# Reading a minibinder's interface with a DUF192 protein

The starting design is a 72-residue helical minibinder that lays two helices against its target, a DUF192 domain-containing protein from a Deltaproteobacteria bacterium.

Target sequence: MYRVTRLKDSRVFADPCEVADSILTRFQGLMGKSGLDSGTGLLIEPCNSIHTFFMRFAIDVAYLARDAGNYRVLAIRRGMVPWRVDFPVFGARAVLELPKDGAAALNEGDLLCLS

Starting binder: DERRRERVREAARELAAVLDAYFEKERGSFSPEEERERRKLIRLALKFQLRQLARDLGVDVDVDELVARHFP

Predicted starting complex, target first:
Amino acid sequence: MYRVTRLKDSRVFADPCEVADSILTRFQGLMGKSGLDSGTGLLIEPCNSIHTFFMRFAIDVAYLARDAGNYRVLAIRRGMVPWRVDFPVFGARAVLELPKDGAAALNEGDLLCLS
Amino acid sequence: DERRRERVREAARELAAVLDAYFEKERGSFSPEEERERRKLIRLALKFQLRQLARDLGVDVDVDELVARHFP
């Protein structure tokens, strides 16, 4: 279990944050779950495109590039509803999934640390 | 590099089996037309992921054919 913080202000975006790194867990993500608790998150790596198949709730999504041991936010999808798929996001190596509104204060270009 | 190509084929089979299990668990939740449309979206996502896996492994695999075979 990990914690996701923004470097510039130490703001916590996910604690705990799980990591999905196998072919099955990366594809499954949050499929079939009833929700994602406030303040928690899921990091999927490697990943450059997200889907919301079989999900029962909306989420916020951040597409991330690697940046010298940290993660830089490339793109954000807020309130992504079930039964959607994105085209691959150029440069993305990971995806952070947060509860709906969990990325409200997050901006493109922000630098995140996983600890 | 036949070992790496087989890894892509195995991934296709594993993902398809998991997806079939999810559809079975949701049996009755979709009309036949809804299921057909949902499967089209899933096949697109499967192709994205399997193409990336093949690229990462440096192998050439007919991902479209694998997806059509295992998740029609």

Every structure and outcome here comes from computation, and no affinity has been measured.

The binder's first helix runs along the target's I23, L24, F27 and Q28, with binder Y22 hydrogen-bonding to Q28 and the backbone of target M31. The second helix also touches target I23 and F27, and extends across the target's F53, W83 and the loop from V85 to P88. Each round makes its substitutions in the best design so far and is compared with it.

## Along the two helices

Q: Round 1. True or false: the L15F, F23Y, L41V variant is predicted to outperform the starting design in binding the target.

A: False, it is predicted to underperform by a wide margin. At binder position 15, leucine lies against target L24 and F27, while the bulkier phenylalanine trades L24 for I23. Binder Y23 keeps its contact with target F54, and V41 keeps target F53 while adding V85. Binder Q49 loses target I23. The larger ring at 15 may fit poorly, but three simultaneous changes leave the cause open.

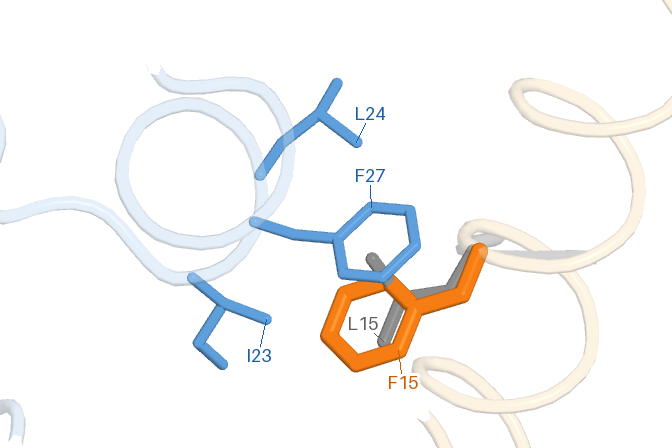
L15F beside target I23, L24 and F27, with the old side chain in gray, the new one in orange and target residues in blue. The close-ups each come from a single predicted structure, whose polar contacts are dashed; the text goes by what most predictions agree on, which may be fewer bonds.

Q: Round 2. Do A11F, V18T and R38F together make predicted binding tighter or looser?

A: Much looser. Binder F11 reaches target I23, which alanine only grazes, and F38 rests on target W83 as arginine does. But threonine at 18 nearly lets go of target L24 and Q28, and binder L15, I42 and Q49 each lose a contact. Giving a valine's place to a polar side chain may weaken the packing, though either new ring could also be responsible.

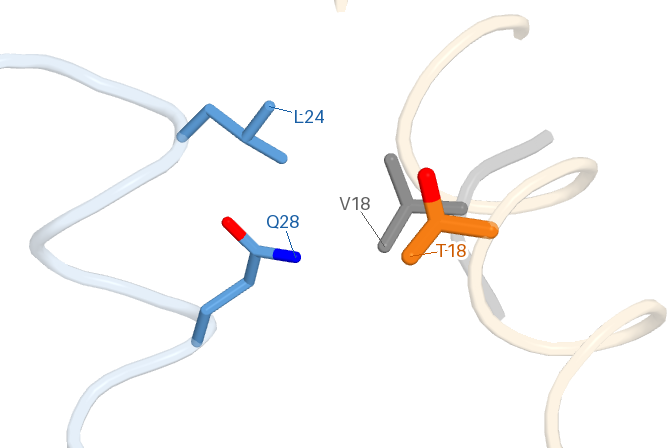
V18T with target L24 and Q28.

Q: Round 3. Briefly: L15H with F48L, and predicted binding?

A: The pair impairs it severely. Binder H15 keeps target L24 and F27 and adds I23, including a backbone hydrogen bond. On the second helix, leucine at 48 retains target P88 but gives up V85 and F87, and binder Q49 slips off target I23. One possibility is that the new hydrogen bond does not repay the cost of pulling a polar ring out of water.

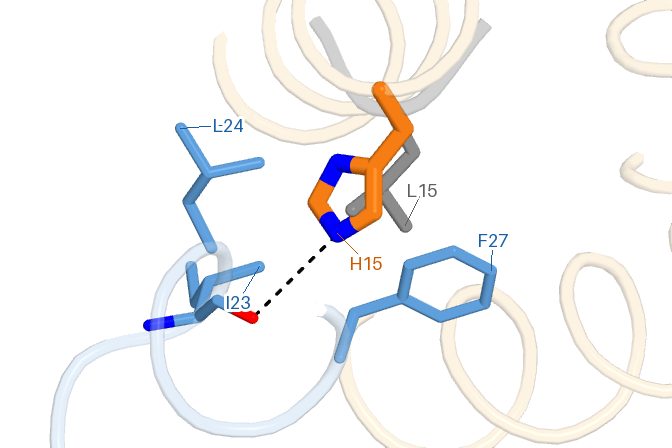
L15H with target I23, L24 and F27.

## Around the target's I23 and F27

Q: Round 4. Is Q49F likely to be harmful to binding in the model?

A: No, it is predicted to be beneficial. Glutamine at binder position 49, on the second helix, holds a polar amide against the nonpolar target residues I23 and F27. Phenylalanine keeps both contacts and adds target R26. An aromatic ring probably suits this greasy surface better, and it can also lie along an arginine side chain. Q49F is carried forward.

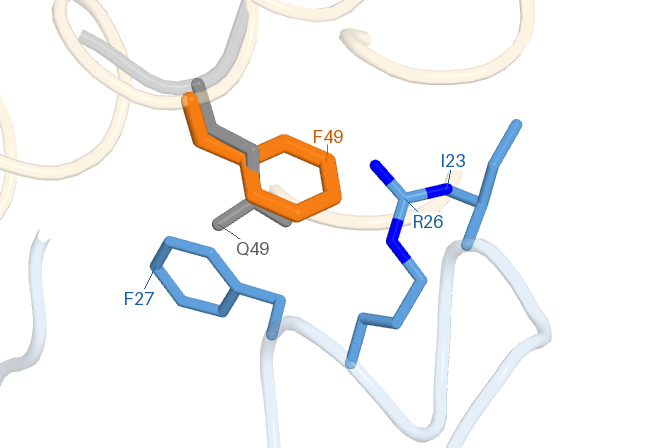
Q49F with target I23, R26 and F27.

Q: Round 5. How does the A11I, L46P variant bind in the model, compared with the best design so far?

A: It is predicted to bind far more weakly. Binder position 11 still touches target I23, and 46 still touches target F27. However, binder L15 and L18's predecessor at that site, V18, both lose target L24, and I42 loses target W83, although L44 picks up target V85. Proline lacks the backbone NH that a helix needs, so distortion of the second helix is plausible, but A11I may contribute.

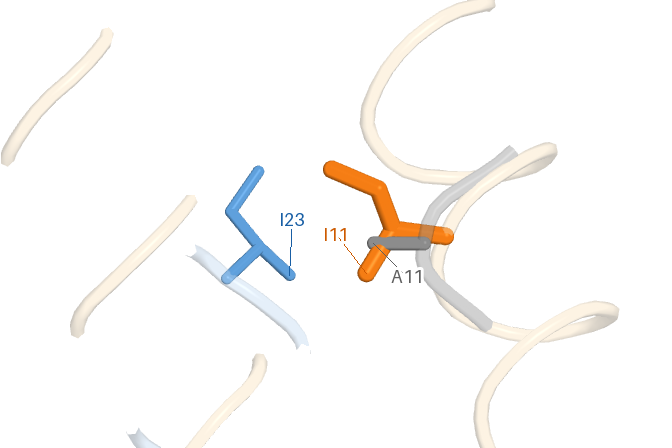
A11I with target I23.

Q: Round 6. What would you expect if Y22A and L53Y were applied to the binder?

A: Expect weaker binding. Binder Y22 hydrogen-bonds to target Q28 and the M31 backbone while leaning on M31 and F54. Alanine keeps only F54. Tyrosine at binder 53 meets target I23 just as leucine does, and binder A45 and F48 shed some contacts. Losing the polar anchor at 22 is a likely reason, though it is not tested alone.

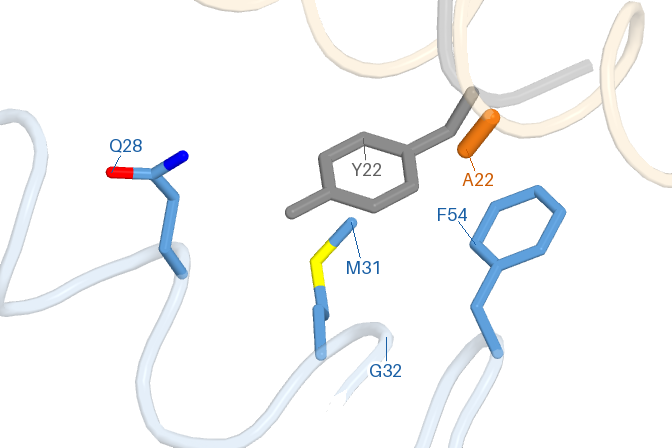
Y22A with target Q28, M31, G32 and F54.

Q: Round 7. True or false: the V18L, L19M variant is predicted to outperform the best design so far.

A: True, it comes out ahead. In the current model, binder V18 touches only target L24, and the longer leucine also reaches Q28. Binder L19 touches only target F27, whereas methionine spans F27, M31, F53 and F54. Its flexible, unbranched chain seems well suited to threading between these rings. Binder L15 also gains target I23, while L53 loses it. Both substitutions are carried forward.

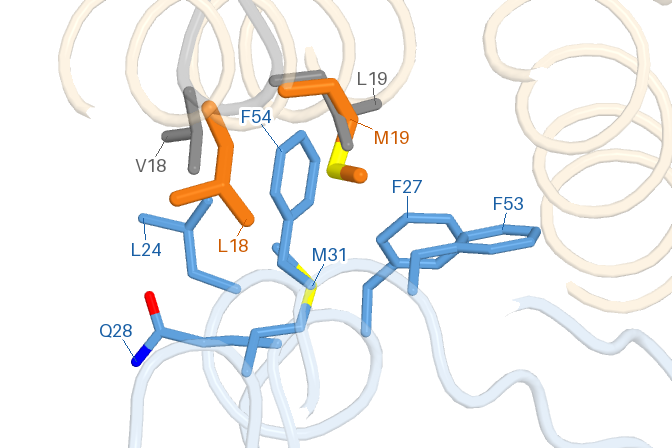
L19M and V18L with target L24, F27, Q28, M31, F53 and F54.

## The target loop from W83 to P88

Q: Round 8. With R38K, F48N and H70N, does the modelled binder hold the target more tightly or more loosely?

A: More tightly than the best design so far. Binder K38 lies against target W83 as arginine does, and position 70, on the third helix, makes no lasting target contact with either side chain. At binder 48, asparagine gives up phenylalanine's contacts with target V85 and F87, keeps P88 and hydrogen-bonds to the D86 backbone. An exposed loop backbone may welcome a small polar partner, but the gain belongs to the trio. All three are carried forward.

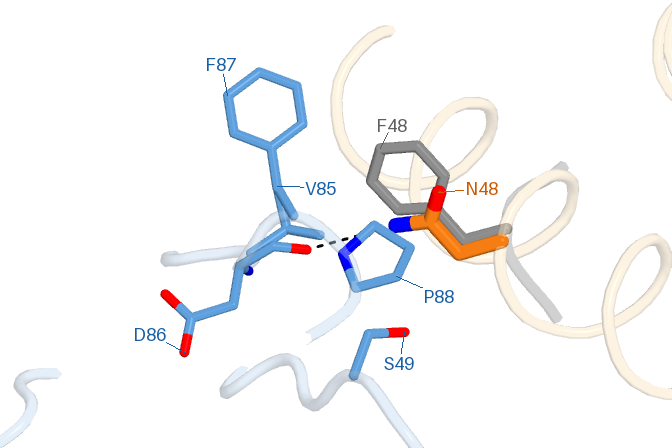
F48N with target S49, V85, D86, F87 and P88.

## The first helix and its neighbours

Q: Round 9. Briefly: E14A, L15R, F49Y and computed binding?

A: They impair it greatly. Alanine at binder 14 drops glutamate's contact with target L24. Binder R15 hydrogen-bonds to the target's I23 backbone, but of leucine's packing partners, I23, L24 and F27, it keeps only F27. Binder Y49 loses target F27 and merely brushes I23 and R26. Added charge and a hydroxyl may both be awkward on this nonpolar patch.

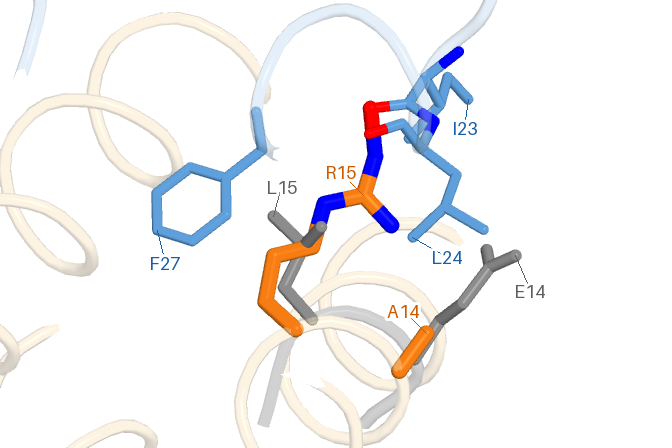
L15R and E14A with target I23, L24 and F27.

Q: Round 10. Is E14D predicted to harm binding?

A: No, it is likely neutral. Aspartate keeps the charge at binder 14 but is one carbon shorter, and the contact with target L24 becomes faint. That contact appears to contribute little. The best design so far keeps E14.

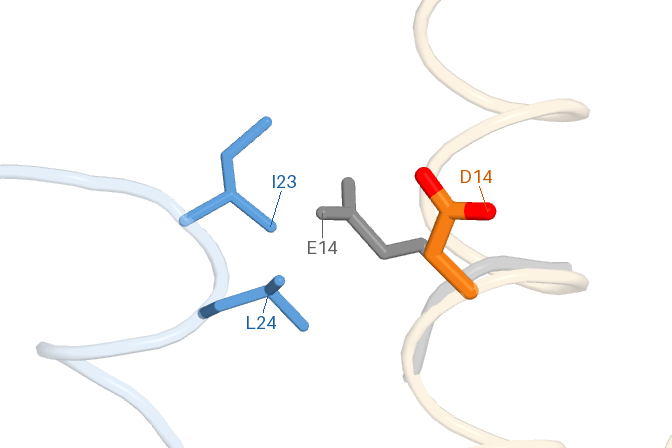
E14D with target I23 and L24.

Q: Round 11. How does the M19L, Q52R variant compare with the best design so far in predicted binding?

A: It binds more weakly in the model. Returning binder 19 to leucine keeps target F27 but forfeits M31, F53 and F54. Binder Q52 hydrogen-bonds to the target's N48, whereas arginine bonds to the target's A92 backbone and brings its positive charge near target R93. The salt bridge between binder D56 and target R93 disappears too. Lost packing and charge repulsion are both plausible costs.

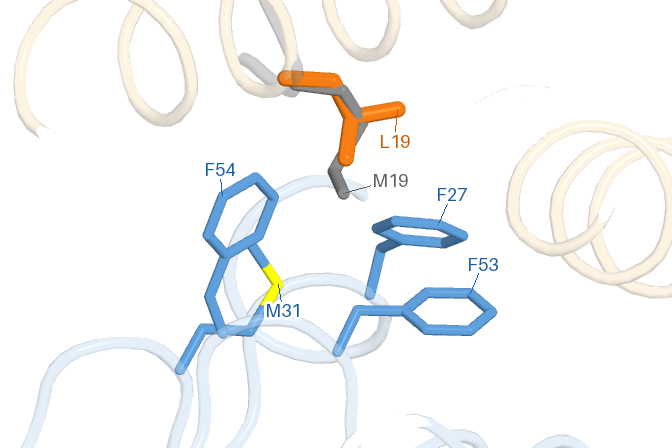
M19L with target F27, M31, F53 and F54.

Q: Round 12. What would you expect from applying M19L, I42A and F49Q?

A: Expect much weaker binding. Binder 19 again retreats to target F27 alone. Alanine at 42 keeps target F53 but cannot reach W83 as isoleucine does, and glutamine at 49 loses target R26. Binder F30 picks up target W83, but L46 loses target F27. All three substitutions reduce packing, and F49Q undoes the gain from round 4, so the damage may well be shared.

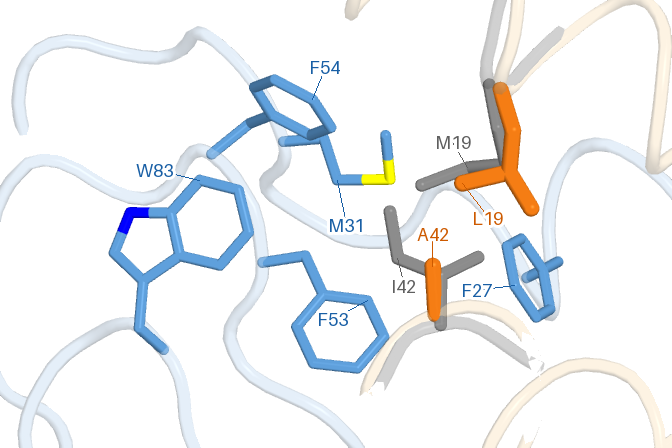
M19L and I42A with target F27, M31, F53, F54 and W83.

## Facing the target's L24

Q: Round 13. True or false: E14A alone is predicted to outperform the best design so far.

A: False, the two roughly tie, and E14 stays. Alanine only skims target L24, where glutamate rests against it. Together with E14D, this suggests that neither length nor charge matters much at binder 14. It also points toward L15R, F49Y or both as the source of the loss in round 9.

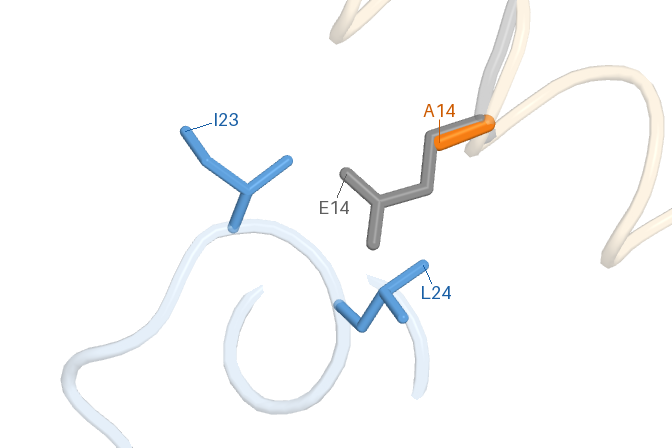
E14A with target I23 and L24.

Q: Round 14. Does L15E make the predicted binding tighter or looser?

A: Far looser. Glutamate at binder 15 still touches target I23 and F27 but loses L24. The effect spreads along the helix: binder M19 loses target F53 and F54, and Y22 no longer packs against target Q28. Placing a carboxylate among nonpolar side chains is probably costly, and here a single substitution accounts for the result.

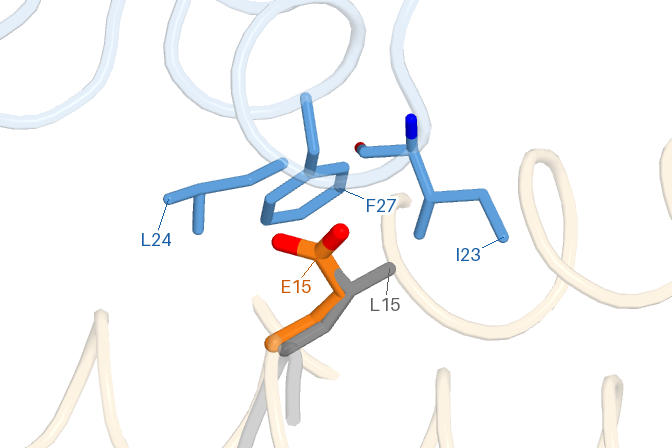
L15E with target I23, L24 and F27.

Q: Round 15. Briefly: L18K and modelled binding?

A: It impairs it badly. Lysine at binder 18 keeps target L24 but loses Q28. Binder L15 also loses target I23, and M19 loses target F53 and F54. The charged side chain may unsettle how the whole helix sits, which would fit a preference for nonpolar residues here and the poor showing of the variant containing V18T.

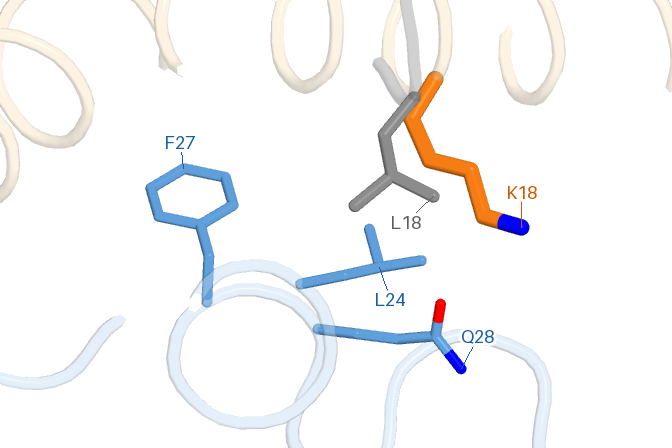
L18K with target L24, F27 and Q28.

Q: Round 16. Are L15Y, I42T and L53M together likely to harm binding in the model?

A: Yes, they are predicted to be very harmful. Binder Y15 keeps all of leucine's partners and adds a hydrogen bond to the target's I23 backbone, while M53 touches target I23 as leucine does. Threonine at 42 almost loses target F53 and W83, and binder F49 shifts off target I23 and picks up C47. The contacts at 15 do not explain the drop. Weaker packing at 42 might, but it is not isolated.

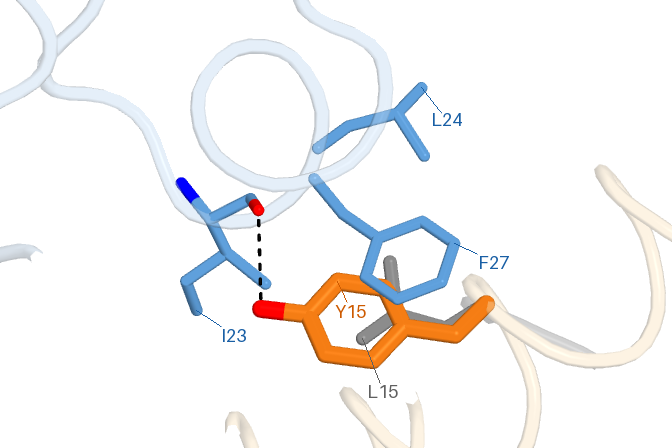
L15Y with target I23, L24 and F27.

## The whole interface

The best design overall comes from round 8 and carries V18L, L19M, R38K, F48N, Q49F and H70N. It is predicted to bind far better than the starting design, and its interface is modelled with confidence.

Final binder: DERRRERVREAARELAALMDAYFEKERGSFSPEEEREKRKLIRLALKNFLRQLARDLGVDVDVDELVARNFP

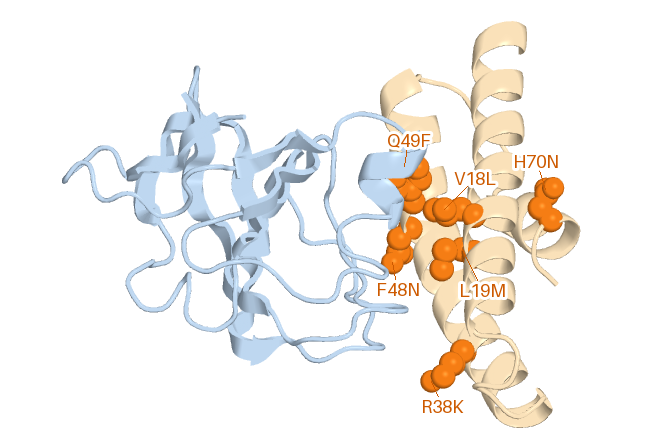
The whole final complex, with the target in pale blue, the binder in pale orange and side chains that differ from the start as orange spheres.

## What this target wants

The predictions favor close nonpolar packing over the target's I23, L24, F27, F53 and F54. On the binder, that means leucine at 15 and 18, methionine at 19 and phenylalanine at 49. The evidence is most direct at 15, 18 and 49, where single substitutions change the outcome. Binder I42, which bridges target F53 and W83, also looks worth keeping, while position 14 tolerates both alternatives tried.

Around this core, the favored design has polar partners: binder Y22 for target Q28 and the M31 backbone, binder N48 for the target's D86 backbone, binder Q52 for target N48, and binder D56 for target R93. None of these is tested in isolation.

The predictions argue most clearly against glutamate at binder 15 and lysine at 18. Combined substitutions also counsel caution with rings or arginine at 15, smaller or polar residues at 42, proline within the second helix, and positive charge near target R93. An extra hydrogen bond is no guarantee: every variant that bonds from binder 15 to the target's I23 backbone is predicted to bind far more weakly.